Student: A histidine on one loop of this target, a bacterial DUF4157 domain-containing protein, is met by both a helix and a loop of a 65-residue minibinder.

The target sequence is: MKLIHANWYMKNITGLFSKDKGANRGFTAQYAVFWIFFKDKKDMTNQVLLNHELIHHEQVKELTPFLFLPVYLGNYVINLFRYKFDTDKAYRNILLEKEAYQNENNHTYRRNRKRYAWLFK

The starting binder is: FDFDDDDEPVEEYLDEVLRANGYNPDRDVPPNPAAPPPYKVGPPFLDFLSVFVVLFFPDDLEVVV

Folding the sequences together gives this model.
Amino acid sequence: MKLIHANWYMKNITGLFSKDKGANRGFTAQYAVFWIFFKDKKDMTNQVLLNHELIHHEQVKELTPFLFLPVYLGNYVINLFRYKFDTDKAYRNILLEKEAYQNENNHTYRRNRKRYAWLFK
Amino acid sequence: FDFDDDDEPVEEYLDEVLRANGYNPDRDVPPNPAAPPPYKVGPPFLDFLSVFVVLFFPDDLEVVV
């Protein structure tokens, strides 16, 4: 896996899915299976952000990309109906994201992680 | 897919980042009370656009690790 600084990609492509405009447009980081993209190089030294994306990498290693994507998107779609199309609540309640957000501050979490931990969140 | 071979450089990089920030990478530490993340983390996604950009516009990308 590679860590990539891609200011243009993050601002202009991921910015289509971001609510922010102007200088804050686009996501700060994105996990993309073979790559983790960062908008600004200064964010590549943020251990919490790195750990968040690496938790997703542990999830992909156990599910494969073929199951990770349908599980992720299926949970998101179910949550859209559960939360009356509140996209922020739908996103935050994805089990795979709940695991990552709940444990991103714990830098030894991934060493002690049990398989399919996201199911018990 | 074989994802295991490529992770060691990123793990070493994270350990260096942790040491630079005053953490011991090998200790179990309770999480600090989180300040809210300063910026949004994007949804994880292998999409056609990220694959397309990596394959056809590599000059716009800087590989750090």

How do they fit together?

Tutor: That histidine is the target's H107. The binder's first helix lies along target Q47, L50 and L54, a long loop passes H107, a second helix meets W35 and F37, and a final strand pairs with L3 and H5. All structures and outcomes here come from computational predictions of the interface, not from measurements.

Student: The first step is D60->L, in the loop before the binder's strand. What happens?

Tutor: The modelled interaction gets much weaker. D60 only grazes target H5 and A6, yet with leucine the binder has no reliable placement. Those faint contacts don't explain the loss.

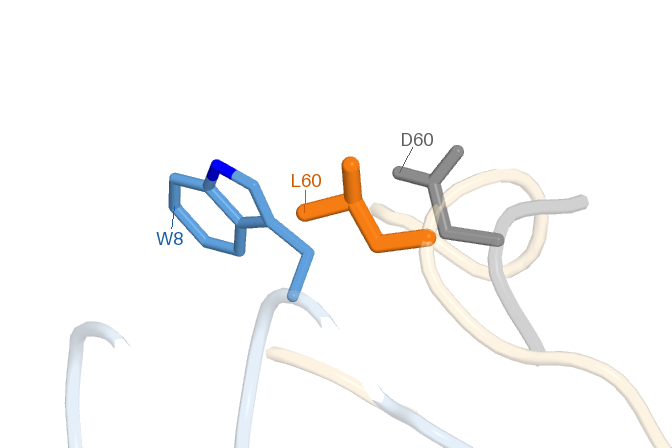
D60->L near target W8, with the old side chain gray, the new one orange and target residues blue. Throughout, dashed lines are the polar contacts of just the one model drawn; the discussion ignores those that don't recur across predictions.

Student: What about D4->Y with A35->F, both in loops?

Tutor: The pair is predicted to be harmless, but brings no gain and is dropped. Neither original residue holds a steady contact. Y4 settles against target K61 while binder F3 leaves it, and F35 finds no partner.

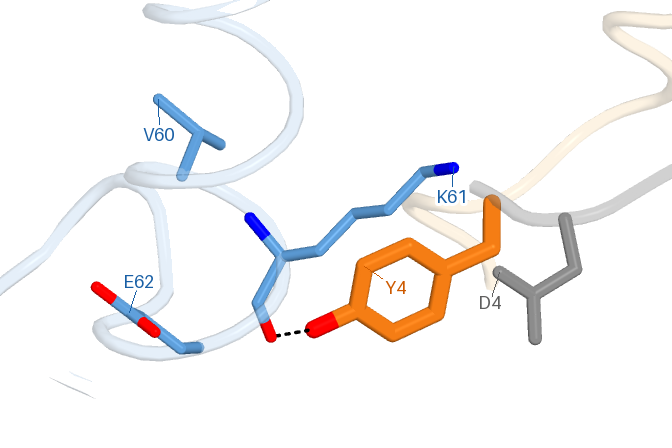
D4->Y beside target V60, K61 and E62.

Student: And L14->Y in the first helix, with G42->A in the long loop?

Tutor: The modelled interaction gets stronger, making this the best design so far. Y14 keeps leucine's contacts with target Q47 and L50 and also reaches N51, L54 and H107. A42 retains the backbone hydrogen bond to target A29 and adds packing against F27 and Q30. Both plausibly fill spare room, but the credit can't be divided.

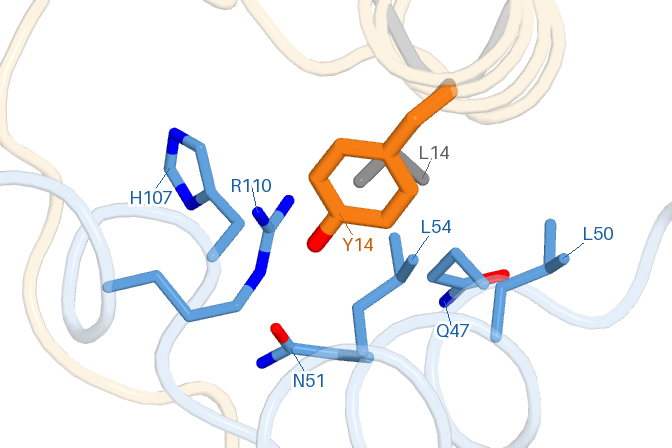
L14->Y among target Q47, L50, N51, L54, H107 and R110.

Student: Building on that, what does Y13->W do?

Tutor: It is predicted to be very harmful. In the first helix, Y13 rests against target L3, M44 and L50 and hydrogen-bonds to the M44 backbone. Tryptophan gives no dependable pose, perhaps because it is bulkier and lacks the hydroxyl.

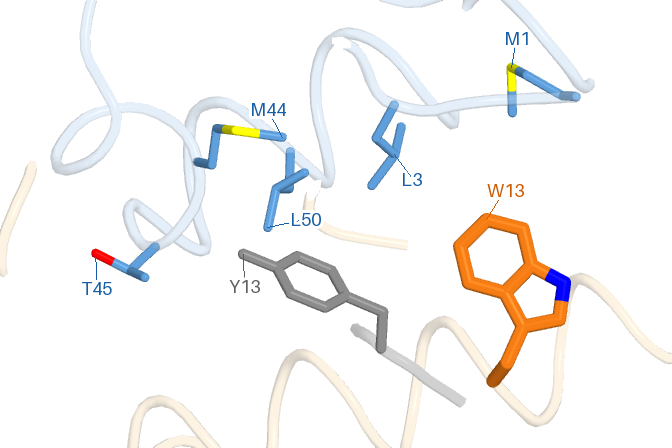
Y13->W laid onto the earlier pose, with target M1, L3, M44, T45 and L50.

Student: How does F45->L fare in the second helix?

Tutor: It weakens the modelled interaction. Both side chains touch target L73, but elsewhere binder Y39 and D47 lose hydrogen bonds to target H52 and Q30. The ring may help position its neighbours.

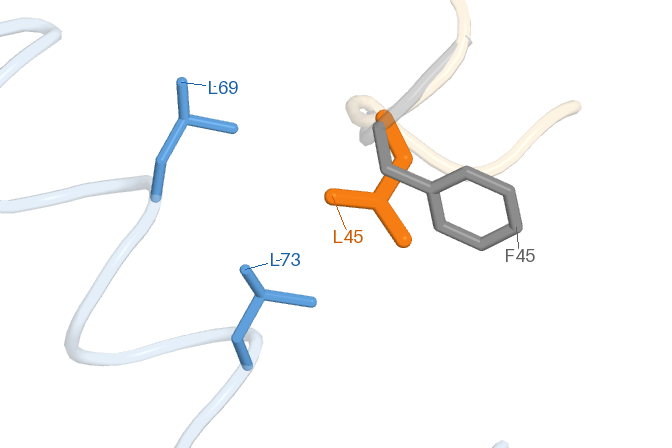
F45->L with target L69 and L73.

Student: Suppose P31->Y in the long loop comes with V65->W at the strand's end?

Tutor: Together they are predicted to be harmful. Y31 reaches target N105, where proline had no steady partner, and W65 keeps valine's backbone pairing and packing with target L3. However, binder V10 loses its packing against target M1, as does binder Y13 against M44. This step alone can't assign blame.

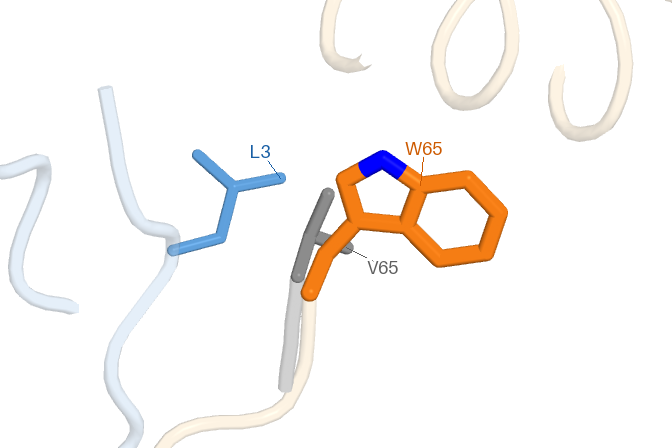
V65->W beside target L3.

Student: What about V63->E, also in the strand?

Tutor: Predicted binding is about unchanged. Glutamate keeps valine's contacts with target K2 and I4 and adds a salt bridge to K2, while binder V10 slips off target L54. Valine stays.

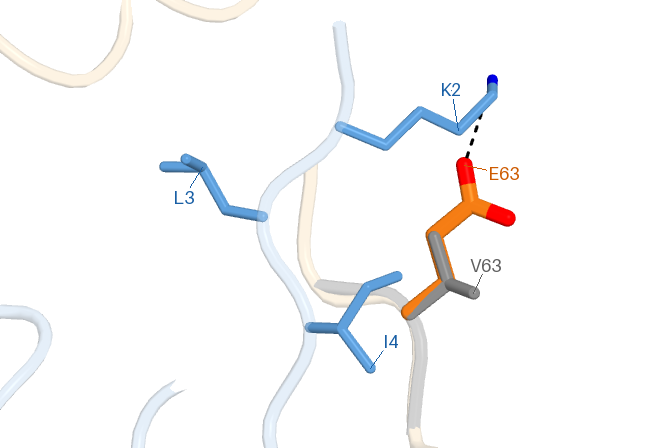
V63->E with target K2, L3 and I4.

Student: And P36->A with V41->L, in the long loop?

Tutor: The modelled interaction holds level, so neither is kept. A36 touches target V48 as proline did. L41 adds target A29 and L49 to valine's H52 and E53, but losses elsewhere, including binder P44 against target L69, may offset that.

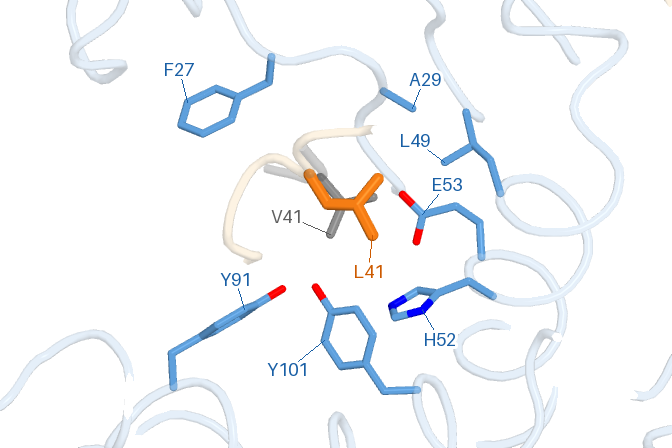
V41->L among target F27, A29, L49, H52, E53, Y91 and Y101.

Student: What does Y13->H do?

Tutor: The modelled interaction becomes far weaker, with no trustworthy pose. Histidine may be too short and polar to cover target L3, M44 and L50 while reaching the M44 backbone. Taken with tryptophan, this suggests the site suits tyrosine's particular shape and hydroxyl.

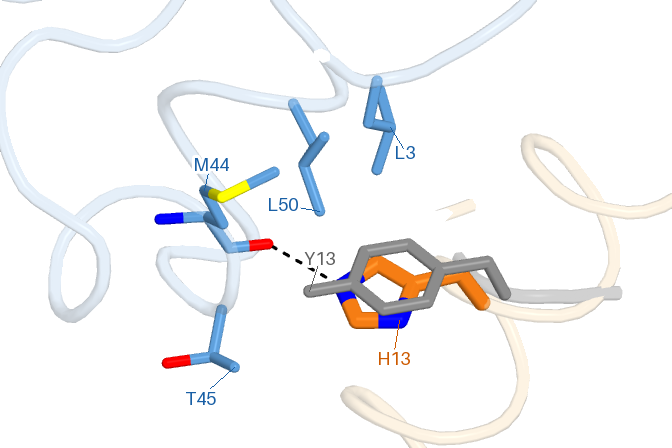
Y13->H with target L3, M44, T45 and L50.

Student: And P31->Y by itself?

Tutor: It is predicted to be harmless, with no gain to carry forward. Tyrosine again touches target N105. That points to V65->W, alone or in combination, as the trouble in the earlier pair.

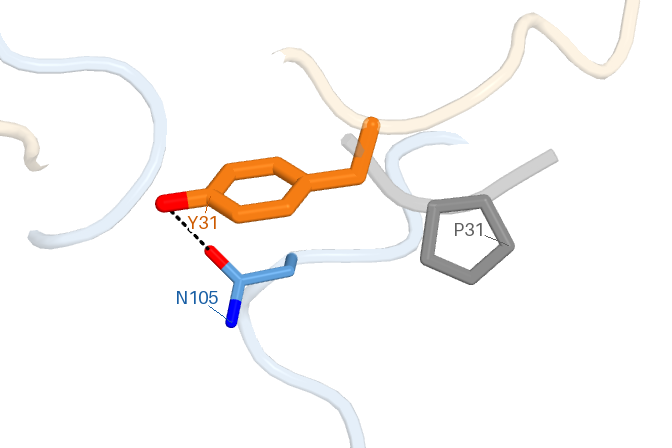
P31->Y near target N105, with the old binder laid onto the new pose.

Student: How about F3->R in the opening loop, with L46->F in the second helix?

Tutor: Predicted binding is much weaker, and the binder can't be placed with confidence. F3 lay against target K61 and P65, and L46 against target F17 and F27. Arginine might repel K61, or phenylalanine might crowd those rings, but neither effect is isolated.

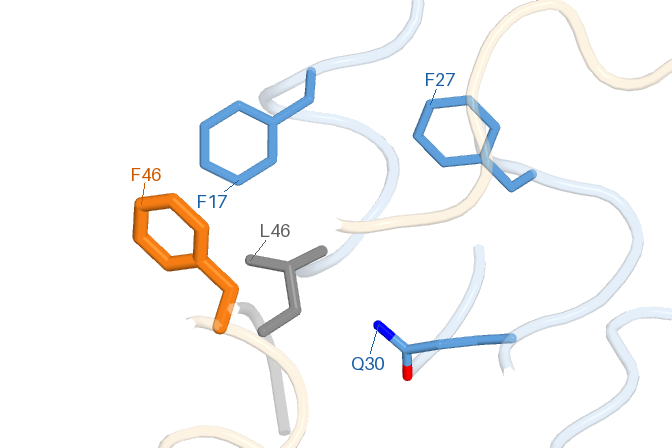
L46->F with target F17, F27 and Q30.

Student: What of V17->N in the first helix, with E62->L in the strand?

Tutor: They are predicted to be very harmful, leaving no reliable pose. V17 sat against target T45, Q47 and L50, where a polar amide may fit poorly. E62 hydrogen-bonded to target H5 and formed a salt bridge with K41, which leucine's side chain cannot do. Either edit could be responsible.

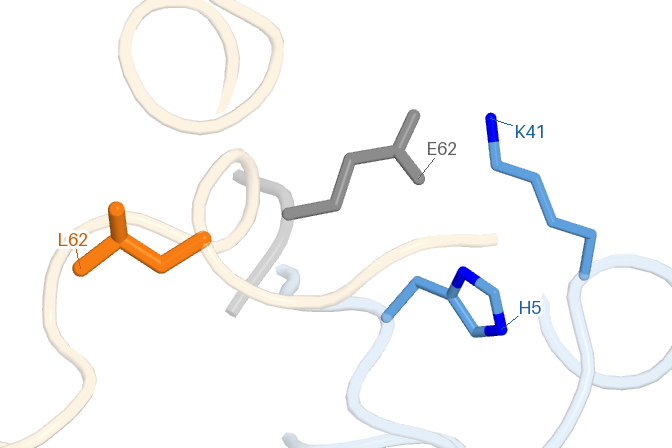
E62->L laid onto the earlier pose, with target H5 and K41.

Student: And Y14->H with V53->M, one in each helix?

Tutor: The modelled interaction weakens sharply, and no convincing pose emerges. Histidine may fail to span tyrosine's patch, which includes target Q47, L54 and H107. Methionine, longer than valine, may sit badly against target Y9. Their effects can't be separated.

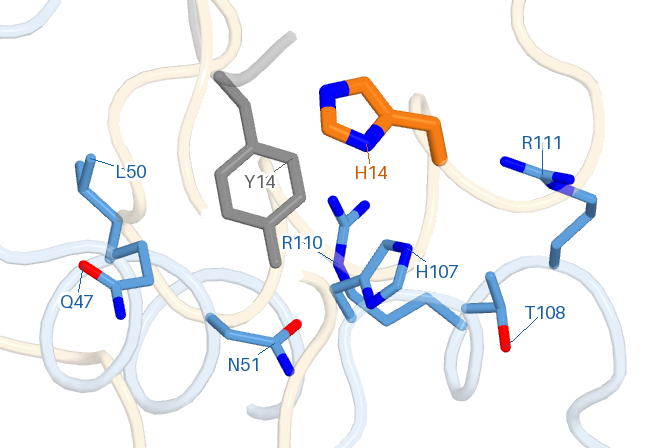
Y14->H laid onto the earlier pose, with target Q47, L50, N51, H107, T108, R110 and R111.

Student: What happens with S50->A in the second helix?

Tutor: It is predicted to be helpful and joins the best design so far. Alanine keeps the backbone hydrogen bond to target Y9 and the contact with F37, though it loses W35. Binder V53 now reaches F37 too. A methyl group probably suits this aromatic patch better than a hydroxyl.

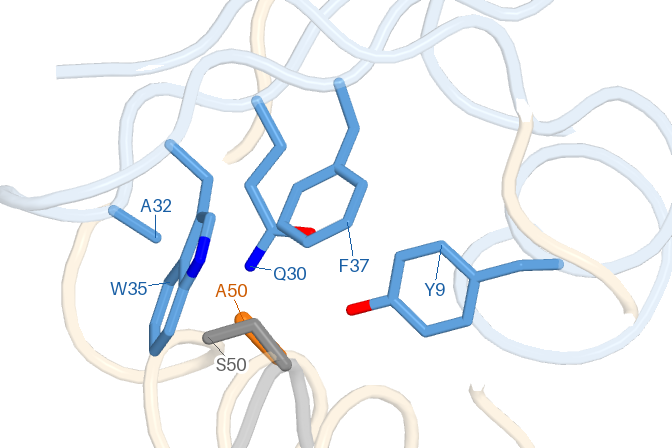
S50->A among target Y9, Q30, A32, W35 and F37.

Student: From there, what about N21->R with D47->A, again one in each helix?

Tutor: The modelled interaction gets far weaker, and the binder's placement becomes uncertain. N21 hydrogen-bonded to target Q47 and the T45 backbone, while D47 touched target A32. Arginine may be too long for those bonds, but losing the aspartate could also matter.

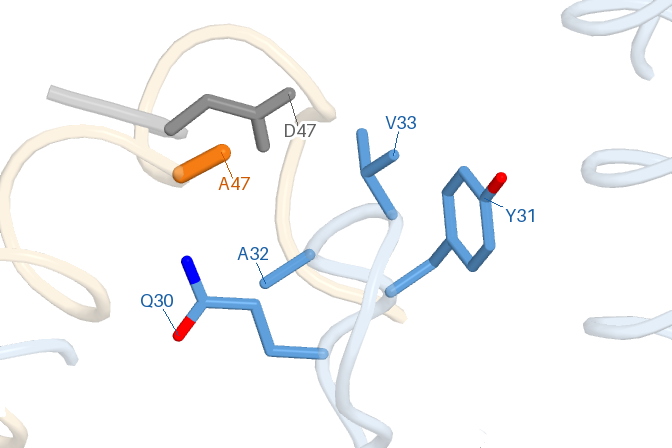
D47->A beside target Q30, Y31, A32 and V33.

Student: And L18->I in the first helix, with A35->F in the long loop?

Tutor: They leave predicted binding about the same and aren't kept. Isoleucine meets target Q47 and H107 as leucine did. F35 reaches target Y101, where alanine had no steady contact, but binder N21 loses its bond to target T45.

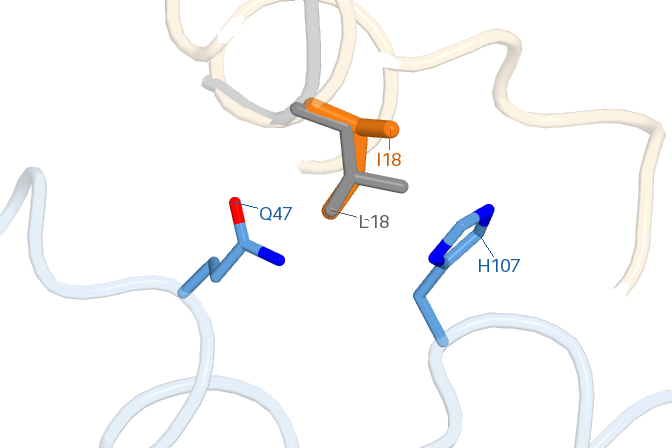
L18->I with target Q47 and H107.

Student: What about D28->P in the long loop, with V51->F in the second helix?

Tutor: The modelled interaction gets stronger, and both enter the best design so far. V51 only brushed target W35, whereas F51 lies against F34 and W35. P28 gives up aspartate's hydrogen bond to target T108 and just skims H107. Aromatic packing is a plausible cause, though proline may also stiffen the loop.

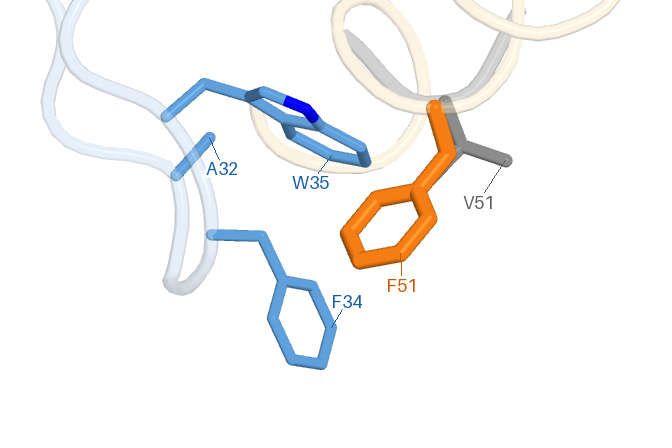
V51->F with target A32, F34 and W35.

Student: And V41->P in the long loop?

Tutor: That is predicted to be harmful, so valine stays. Proline keeps target H52 but loses E53, and binder Y39 loses its hold on target T28 and H52. Since leucine was tolerated in an earlier pair, proline's constrained backbone may be the problem.

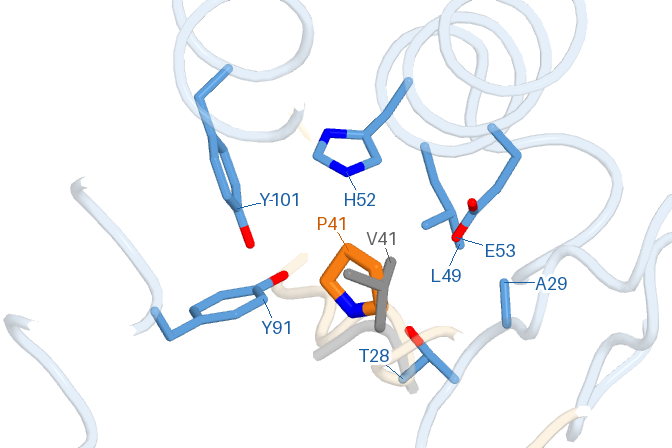
V41->P among target T28, A29, L49, H52, E53, Y91 and Y101.

Student: Which design comes out best overall?

Tutor: The one carrying L14->Y, D28->P, G42->A, S50->A and V51->F. Its modelled interaction is far stronger than the starting design's, and its interface is confidently predicted.

Its sequence is: FDFDDDDEPVEEYYDEVLRANGYNPDRPVPPNPAAPPPYKVAPPFLDFLAFFVVLFFPDDLEVVV

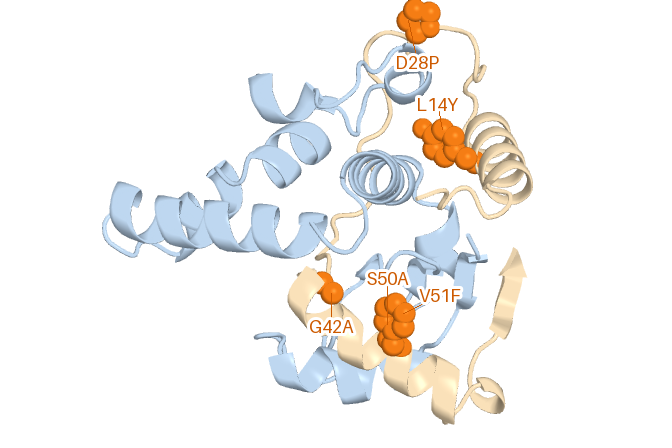
The final complex, with the target pale blue, the binder pale orange and side chains that differ from the start as orange spheres.

Student: So what does this target want from a binder?

Tutor: In the binder's first helix, the predictions favor tyrosine at 13, against target L3, M44 and L50, and at 14, reaching L54 and H107. In the second helix they favor phenylalanine at 45, alanine at 50 against target F37, and an aromatic ring at 51 beside target F34 and W35. The favored loop has proline at 28 and alanine at 42, although the gains at 14, 28, 42 and 51 all come from paired edits.

They also favor keeping the binder's nonpolar V17 and L46, the hydrogen bonds of N21 and Y39, and the strand pairing, with E62 beside target K41, though none of these is tested alone. They argue against tryptophan or histidine at 13, proline at 41, leucine at 45 or 60, and probably tryptophan at 65. Simply adding a contact, as at binder positions 31 and 63, brings no predicted gain.